Target: cyclic nucleotide-binding domain-containing protein, bacterial: MTPSEKIFSLKGILPFNRLRDSELILIAEITKYRSYAPGEKITSAGRILPKLYITIDGELTAEGPENGEKFPVPQVFGVESLLMDHPIIHSLSASEPGGANCLLINKGHFFTIMYECPELVIGFAETINYSPRIFFQILE

Starting binder: a nanobody, numbered sequentially along the chain: EVQLVESGGGLVQAGGSLGLSCSASGLIVSLLDNGWYRQAPGKQREFVARIRPLGKTKYADTVKGRFTISRDNAKNTVYLQMNSLKPEDTAVYYCSSANALLIVYWGQGTLVTVSS

Co-folded model of the target and the binder:
Amino acid sequence: MTPSEKIFSLKGILPFNRLRDSELILIAEITKYRSYAPGEKITSAGRILPKLYITIDGELTAEGPENGEKFPVPQVFGVESLLMDHPIIHSLSASEPGGANCLLINKGHFFTIMYECPELVIGFAETINYSPRIFFQILE
Amino acid sequence: EVQLVESGGGLVQAGGSLGLSCSASGLIVSLLDNGWYRQAPGKQREFVARIRPLGKTKYADTVKGRFTISRDNAKNTVYLQMNSLKPEDTAVYYCSSANALLIVYWGQGTLVTVSS
């Protein structure tokens, strides 16, 4: 996937749509593209998520451990797990029948972009319904 | 406290139309995935439609072309316009909101009855 294709995709995703082109170029450089086949397992419940997942096409499905309820995962997923080293309580797989195409950011790069792109700190806090003040306290 | 309150349910004849509303408080609908689900008597709750923060939609195959999900960000409200209604659409309709922590909030539901 070319850098230009990555940038175009990111402009359609909250909060990346708020970034300047120079910031999007940085994100395109550090992201790794991954395609998941329909039903392909990504991670099991109870694991610490090692990456930020940005779904650019298709969809991820989450399944809870207790009642088996399935629901679509938002396009940006993994912020709290990366910040807090919290295990996720859901298993994740690529949805059927379309699968999912993702841009992945490892933990080290995730903290780099938070430092380099302050708009992302605000945007990520909003997507998990935290106040920006509390979110910045978590980052300290 | 998060609250989702559905309204607009009722009795309608087959082939008719009905609009549902979901008023939200305690969250901002434009920042979240919002959806509609339905549950018919004796069946499991099933997906109907969802809308993403930047407006991208998805529909269940059974409602494509007949139902439209939309959102009014200023009113913090999500809508489901239901056209060409069939008796099979009879169900309790629930709105939902999901954040990036996968916390899912549900309304209490509104009943839609489609008579032949």

Every structure here is a computed model and every binding call a prediction resting on how that modelled interface was rated; nothing was measured.

## Design 1: N99Y/V104I

The starting nanobody was the first parent sequence. Both substitutions fell in CDR3. N99 made only slight contact with the target's P74, T127 and I128, while V104 packed against the target's F71.

Binding of this binder to the target, given N99Y/V104I, was predicted to drop sharply. The parent sequence was kept. The model offered no trustworthy pose, so the new contacts are unknown. Tyrosine is much larger than asparagine and may have crowded the loop, but the two changes were never separated.

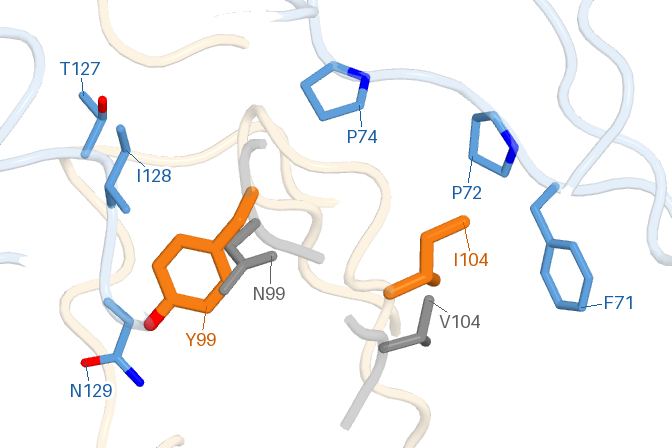
N99Y and V104I near the target's F71, P74, T127 and I128, with the old side chains in gray, the new ones in orange and the target's residues in blue. The close-ups each come from a single predicted structure, whose polar contacts are dashed; the discussion ignores those that don't recur across predictions.

## Design 2: A100I

A100, also in CDR3, packed on the target's T127 and shared a backbone-to-backbone hydrogen bond with it. The substitution put a larger hydrophobic side chain there.

The A100I variant of the binder was predicted to lose affinity, so the parent sequence stayed. I100 packed on the target's V76, V79, F124 and I128, and the binder's L102 picked up P74. The hydrogen bond to T127 was gone, however, and its loss may have outweighed the added hydrophobic contact in this parent.

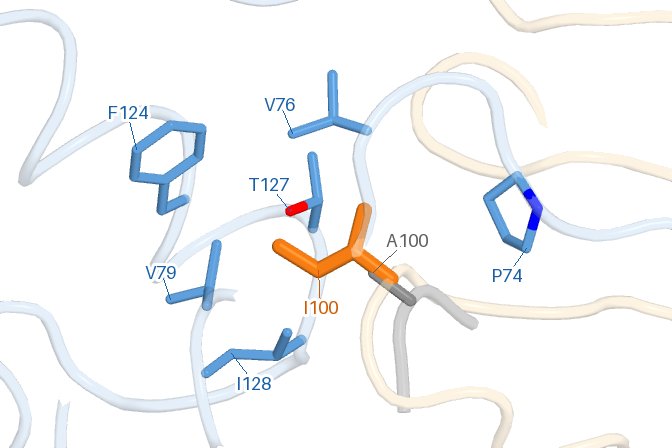
A100I, with the target's V76, V79, F124, T127 and I128 among the residues drawn.

## Design 3: G26N/D33R/L102Y

Two substitutions were in CDR1 and one in CDR3. G26 lightly brushed the target's N129, and D33 packed on its P74. L102 sat among the target's F71, V73, F77 and H90.

Logged outcome for G26N/D33R/L102Y: binder likely far looser than the parent sequence, which was retained. No reliable pose came back. Tyrosine is bulkier and more polar than leucine, which may suit L102's mostly hydrophobic surroundings poorly. D33R also reversed a charge, and the three effects cannot be told apart.

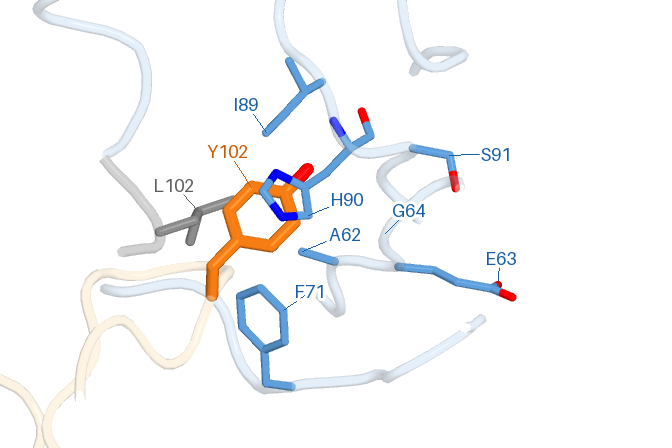
L102Y laid onto the earlier design's pose, with the target's A62, F71, I89 and H90 among the residues drawn.

## Design 4: A98M

A98 in CDR3 had little more than a glancing contact with the target's P74. Methionine is longer, flexible and still hydrophobic.

A98M was, relative to the parent sequence, likely beneficial for binding the target, and it became the new parent. M98 packed on the target's F71 as well as P74. As this was a single substitution, the predicted gain belongs to it, probably because the longer side chain covered more of that hydrophobic surface.

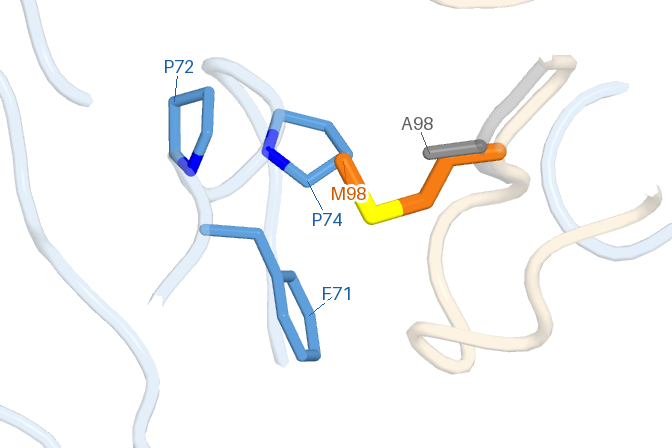
A98M beside the target's F71, P72 and P74.

## Design 5: V29L

V29 in CDR1 had no steady contact with the target. Leucine is slightly larger and equally hydrophobic.

Looked at V29L next. Predicted call: does nothing to binding. The parent sequence, carrying M98, was unchanged. L29 made no steady target contact either, which fits a small, conservative change away from the interface.

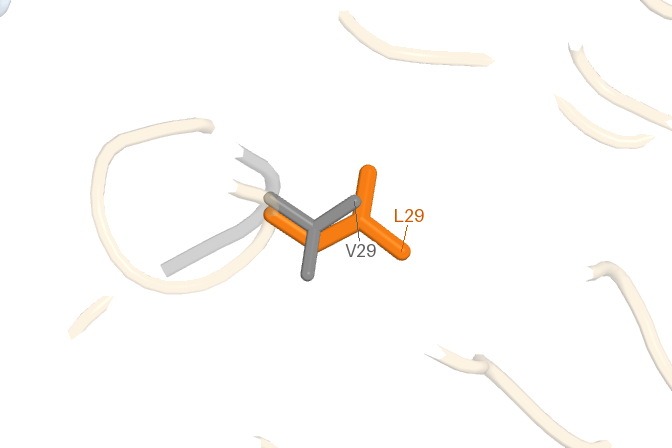
V29L, with no target residue close enough to be drawn.

## Design 6: R52Y

R52 in CDR2 formed a salt bridge with the target's E59 and packed on its Q75. The substitution replaced a positively charged side chain with a neutral aromatic one.

Binding of this binder to the target, given R52Y, was predicted to fall a long way, and the parent sequence was kept. There was no dependable pose to read contacts from. The likely reason is charge: tyrosine cannot replace arginine's salt bridge to the acidic E59.

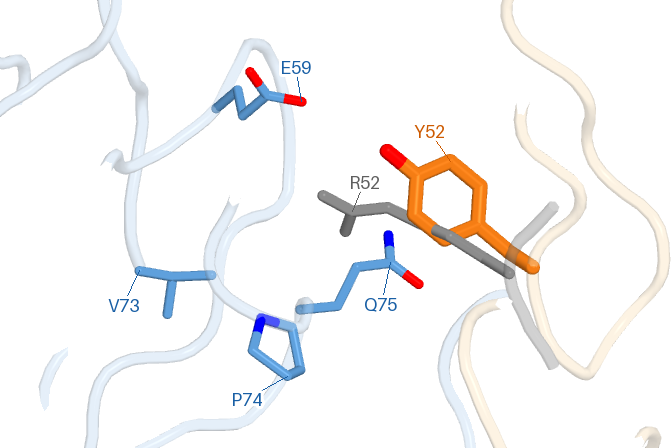
R52Y, with the target's E59, V73, P74 and Q75.

## Design 7: L101V

L101 in CDR3 packed on the target's E80, I128 and Y130. Valine is hydrophobic too, but shorter.

The L101V variant of the binder was predicted to keep its affinity. With no gain to carry forward, the parent sequence stayed as it was. V101 still packed on E80 and I128 but no longer on Y130, which suggests that the Y130 contact contributed little.

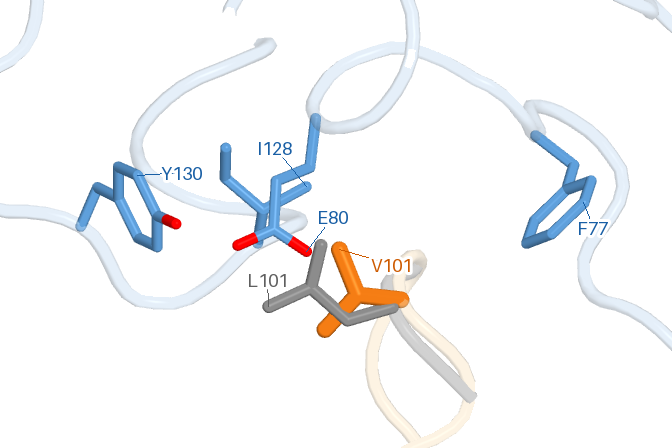
L101V, with the target's F77, E80, I128 and Y130.

## Design 8: K58G/A100I

K58 in CDR2 packed on the target's E59 and formed a salt bridge with it. A100 still had its packing and backbone-to-backbone hydrogen bond with T127. This design removed the lysine side chain and brought back A100I, now alongside M98.

Logged outcome for K58G/A100I: binder likely tighter than the parent sequence, and it became the new parent. G58 made no steady contact, while I100 packed on the target's V76, V79, F124 and I128. Elsewhere on the binder, Y37 packed on F71, F47 packed on P72, and the Q44 side chain hydrogen-bonded to the backbone of N67; L102 lost V73. The extra hydrophobic contact may explain the gain. A100I alone had looked worse in the first parent, but whether K58G or M98 made the difference was not isolated.

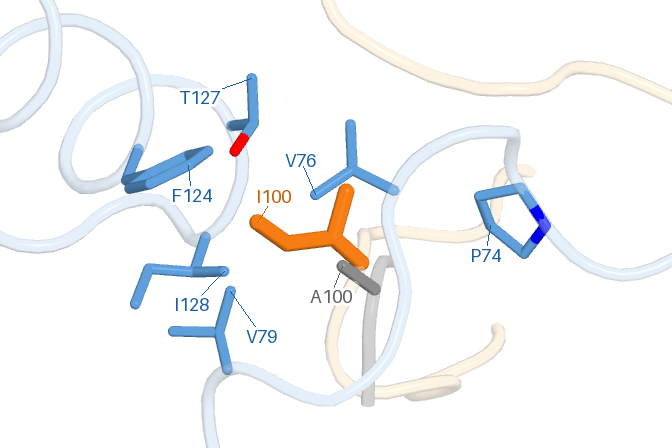
A100I, with the target's P74, V76, V79, F124, T127 and I128.

## Design 9: K56Q/N99I

K56 in CDR2 just grazed the target's D57. N99 in CDR3 packed on its I128. One substitution removed a positive charge, and the other swapped a polar side chain for a hydrophobic one.

K56Q/N99I was, relative to the parent sequence, likely strongly detrimental to binding the target. The parent was kept, and no pose was reliable enough to describe. The old contacts do not explain the size of the loss: isoleucine should be compatible with I128, and K56 touched very little.

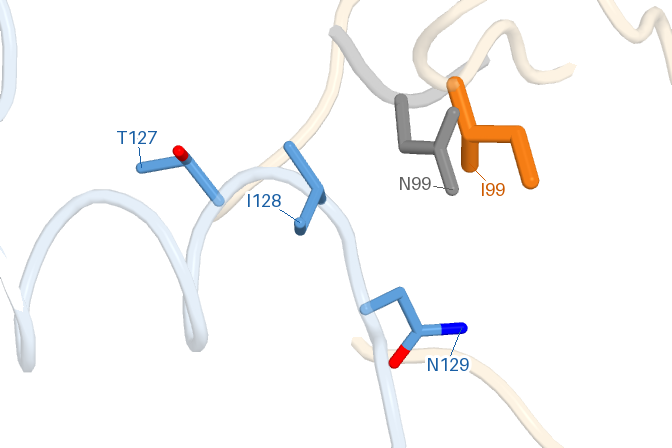
N99I, with the target's T127, I128 and N129.

## Design 10: L31D/D33M/L102K

In CDR1, L31 packed on the target's E126 and D33 on its P74. In CDR3, L102 packed on F71, P74, F77 and H90.

Looked at L31D/D33M/L102K next. Predicted call: sharply reduces binding. The parent sequence stood, and the model settled on no credible pose. Two charge problems are plausible: aspartate at 31 would face the acidic E126, and lysine at 102 would put a charge among largely hydrophobic residues. The design does not show which mattered more.

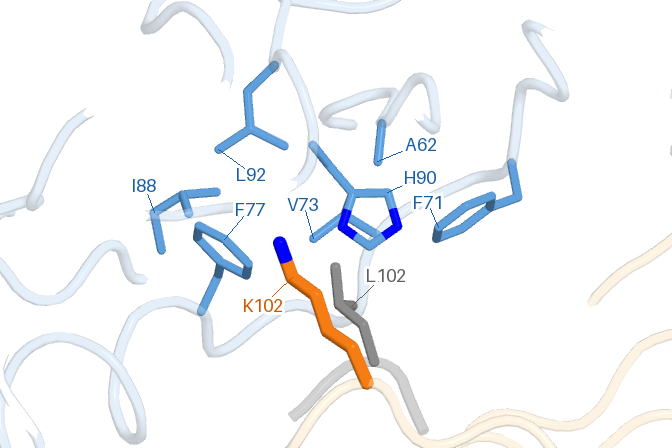
L102K laid onto the earlier design's pose, with the target's F71, V73, F77 and H90 among the residues drawn.

## Design 11: L101V/L102Q

These neighbouring CDR3 leucines had separate contacts: L101 with the target's E80 and I128, and L102 with F71, P74, F77 and H90. Valine kept position 101 hydrophobic, while glutamine made position 102 polar.

Binding of this binder to the target, given L101V/L102Q, was predicted to drop heavily, so the parent sequence remained. No pose could be trusted. L101V alone had been neutral in an earlier parent, so suspicion falls on L102Q, whose polar side chain suits that hydrophobic site poorly. This remains an inference, since L102Q was not tried alone.

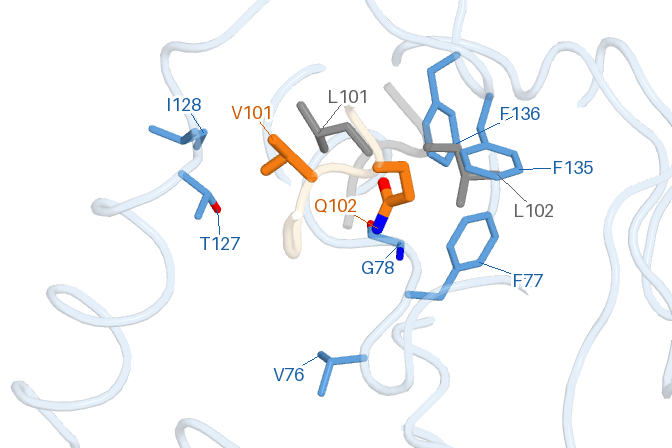
L101V and L102Q, with the target's V76, F77, T127 and I128 among the residues drawn.

## Design 12: P53V

P53 in CDR2 packed on the target's L14. Valine is similarly small and also hydrophobic.

The P53V variant of the binder was predicted to lose a great deal of affinity, and the parent sequence was kept. No firm pose emerged. The contact with L14 does not explain the result, because valine could in principle offer a hydrophobic surface there too.

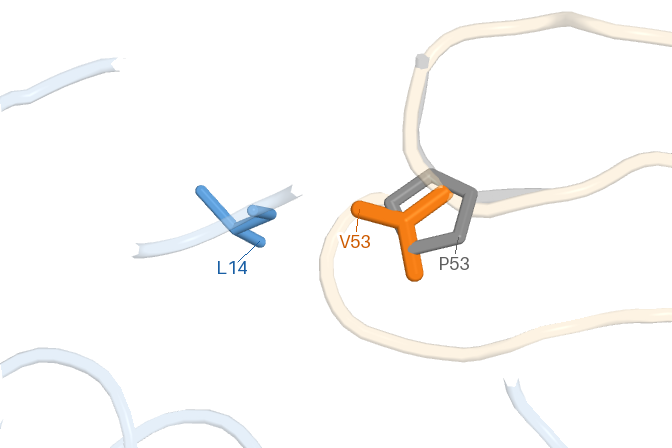
P53V beside the target's L14.

## Design 13: S30E/L31F/L102M

S30 in CDR1 came only marginally near the target's L14, and its neighbour L31 packed on E126. In CDR3, L102 packed on F71, P74, F77 and H90.

Logged outcome for S30E/L31F/L102M: binder likely looser than the parent sequence, which stayed in place. E30 found no steady contact. F31 packed on L14, E126 and T127, and M102 kept all of L102's contacts while adding V73. The contacts therefore look fuller, not poorer, and do not explain the predicted loss.

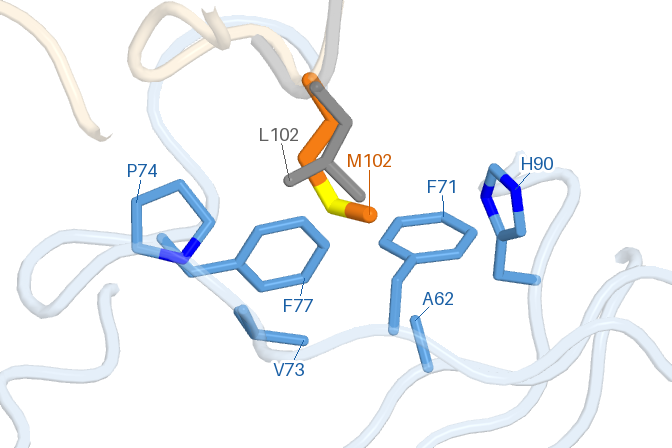
L102M, with the target's A62, F71, V73, P74, F77 and H90.

## Design 14: M98L/L102Y

M98 packed on the target's F71 and P74, and L102 on F71, P74, F77 and H90. Both CDR3 side chains changed together.

M98L/L102Y was, relative to the parent sequence, likely strongly detrimental to binding the target, and the parent was retained. This time there was a pose. L98 packed on P72, V73 and P74; Y102 packed on P74, F77 and H90 and hydrogen-bonded to H90. Neither side chain still touched F71, and the binder's Y37 had moved from F71 to P72. Losing hydrophobic contact with F71 is a plausible cause, one that the new hydrogen bond did not offset.

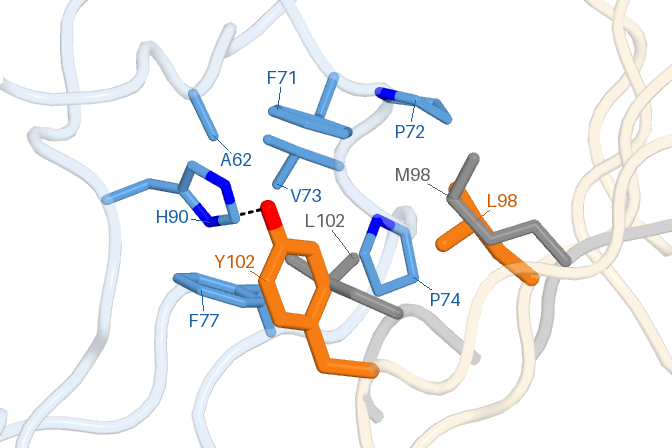
M98L and L102Y, with the target's F71, P72, P74, F77 and H90 among the residues drawn.

## Design 15: K56S/I100L/I103K

K56 barely reached the target's D57, and I103 in CDR3 had no steady contact. I100 packed on V76, V79, F124 and I128.

Looked at K56S/I100L/I103K next. Predicted call: does nothing to binding. The parent sequence was unchanged. L100 packed on V76, F124 and T127, while S56 and K103 made no steady contact. The R52 side chain exchanged its salt bridge with E59 and its hydrogen bond to the backbone of V73 for one to the backbone of G58. Leucine probably kept enough hydrophobic contact, though offsetting effects cannot be excluded.

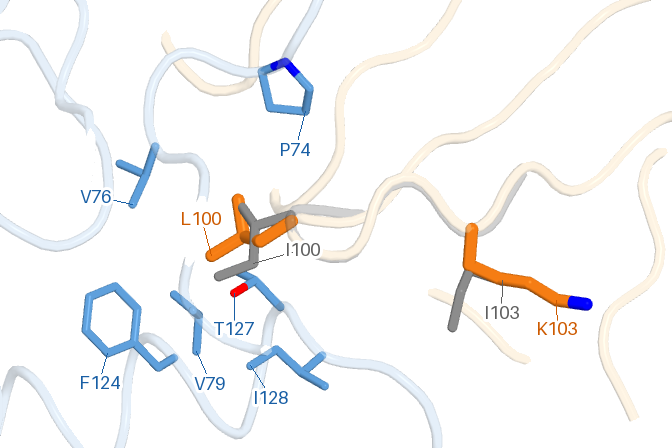
I100L and I103K, with the target's V76, V79, F124, T127 and I128 among the residues drawn.

## Design 16: L31H/R52H

L31 packed on the target's E126. R52 formed a salt bridge with E59, hydrogen-bonded through its side chain to the backbone of V73, and packed on Q75. Histidine replaced both.

Binding of this binder to the target, given L31H/R52H, was predicted to drop, and the parent sequence was kept. H31 still packed on E126. H52 packed on P74 and Q75 but lost the salt bridge and the hydrogen bond. Histidine carries a positive charge less readily than arginine, which may account for much of the loss, though L31H was not tested separately.

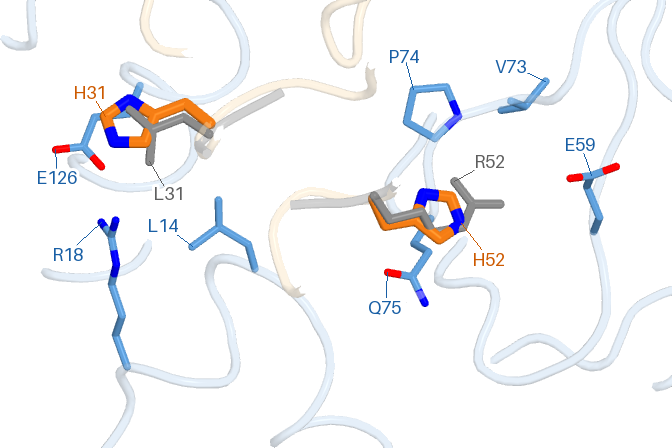
L31H and R52H, with the target's E59, V73, P74, Q75 and E126 among the residues drawn.

## Design 17: V29L/K56G/V104A

None of these positions had more than slight contact with the target in the current parent: V29 and V104 had nothing steady, and K56 only skimmed D57.

The V29L/K56G/V104A variant of the binder was predicted to gain affinity, and it became the parent sequence. The three new residues made no steady contact. R52 again exchanged its E59 salt bridge and V73 backbone hydrogen bond for one to the backbone of G58, but the same shift accompanied a neutral call in design 15. The contacts do not explain the gain, and it cannot be assigned to any one substitution.

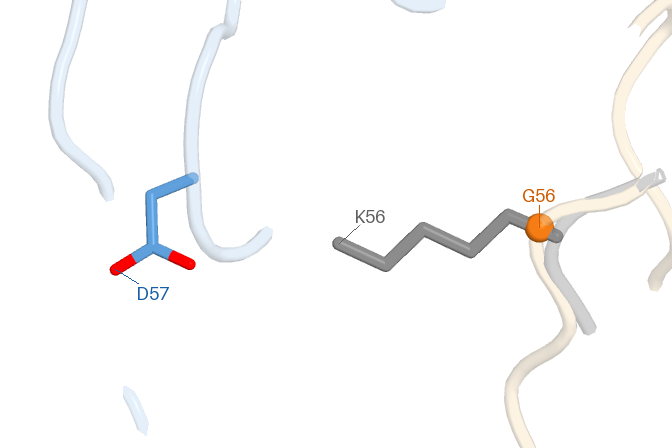
K56G beside the target's D57.

## Final sequence

The last parent was the overall best, predicted to bind far better than the starting nanobody. It carried V29L, K56G, K58G, A98M, A100I and V104A: EVQLVESGGGLVQAGGSLGLSCSASGLILSLLDNGWYRQAPGKQREFVARIRPLGGTGYADTVKGRFTISRDNAKNTVYLQMNSLKPEDTAVYYCSSMNILLIAYWGQGTLVTVSS

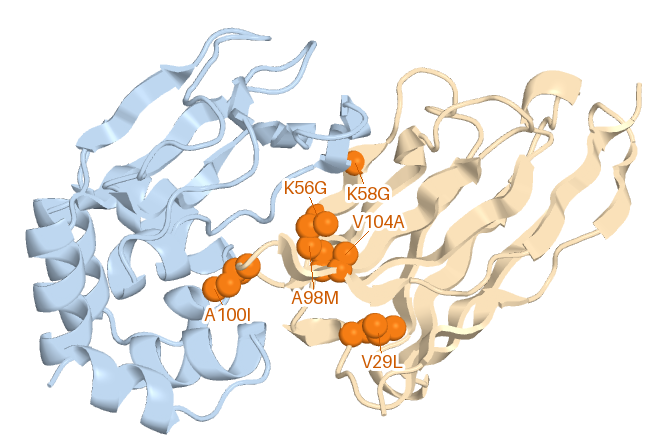
The whole final complex, with the target in pale blue, the binder in pale orange and the side chains that differ from the start as orange spheres.

## What this target wants from a binder

The predictions favor a hydrophobic CDR3 centred on the target's F71, P74, F77, V76, V79, F124 and I128. Position 98 favors methionine, the clearest single gain. Position 102 favors leucine: tyrosine, lysine, glutamine and methionine all appeared in weaker designs, though never alone. Position 101 tolerates valine. Isoleucine at 100 depends on context, as it looked worse alone in the first parent but was part of a later gain.

In CDR2, arginine is favored at 52, near the acidic E59; tyrosine was predicted to be much worse, and histidine accompanied a loss. Its exact contacts can shift. P53 is best left alone, although the reason is unclear. K58 appears dispensable when paired with A100I, while R50 still forms a salt bridge with E59 in the final model.

In CDR1, keeping L31 and D33 is the cautious choice, since every design that changed either one fell, always with other substitutions present. The predictions advise against polar or charged groups at 102 and against giving up contact with F71. They also show that positions without direct contact can matter, for reasons the contacts do not reveal.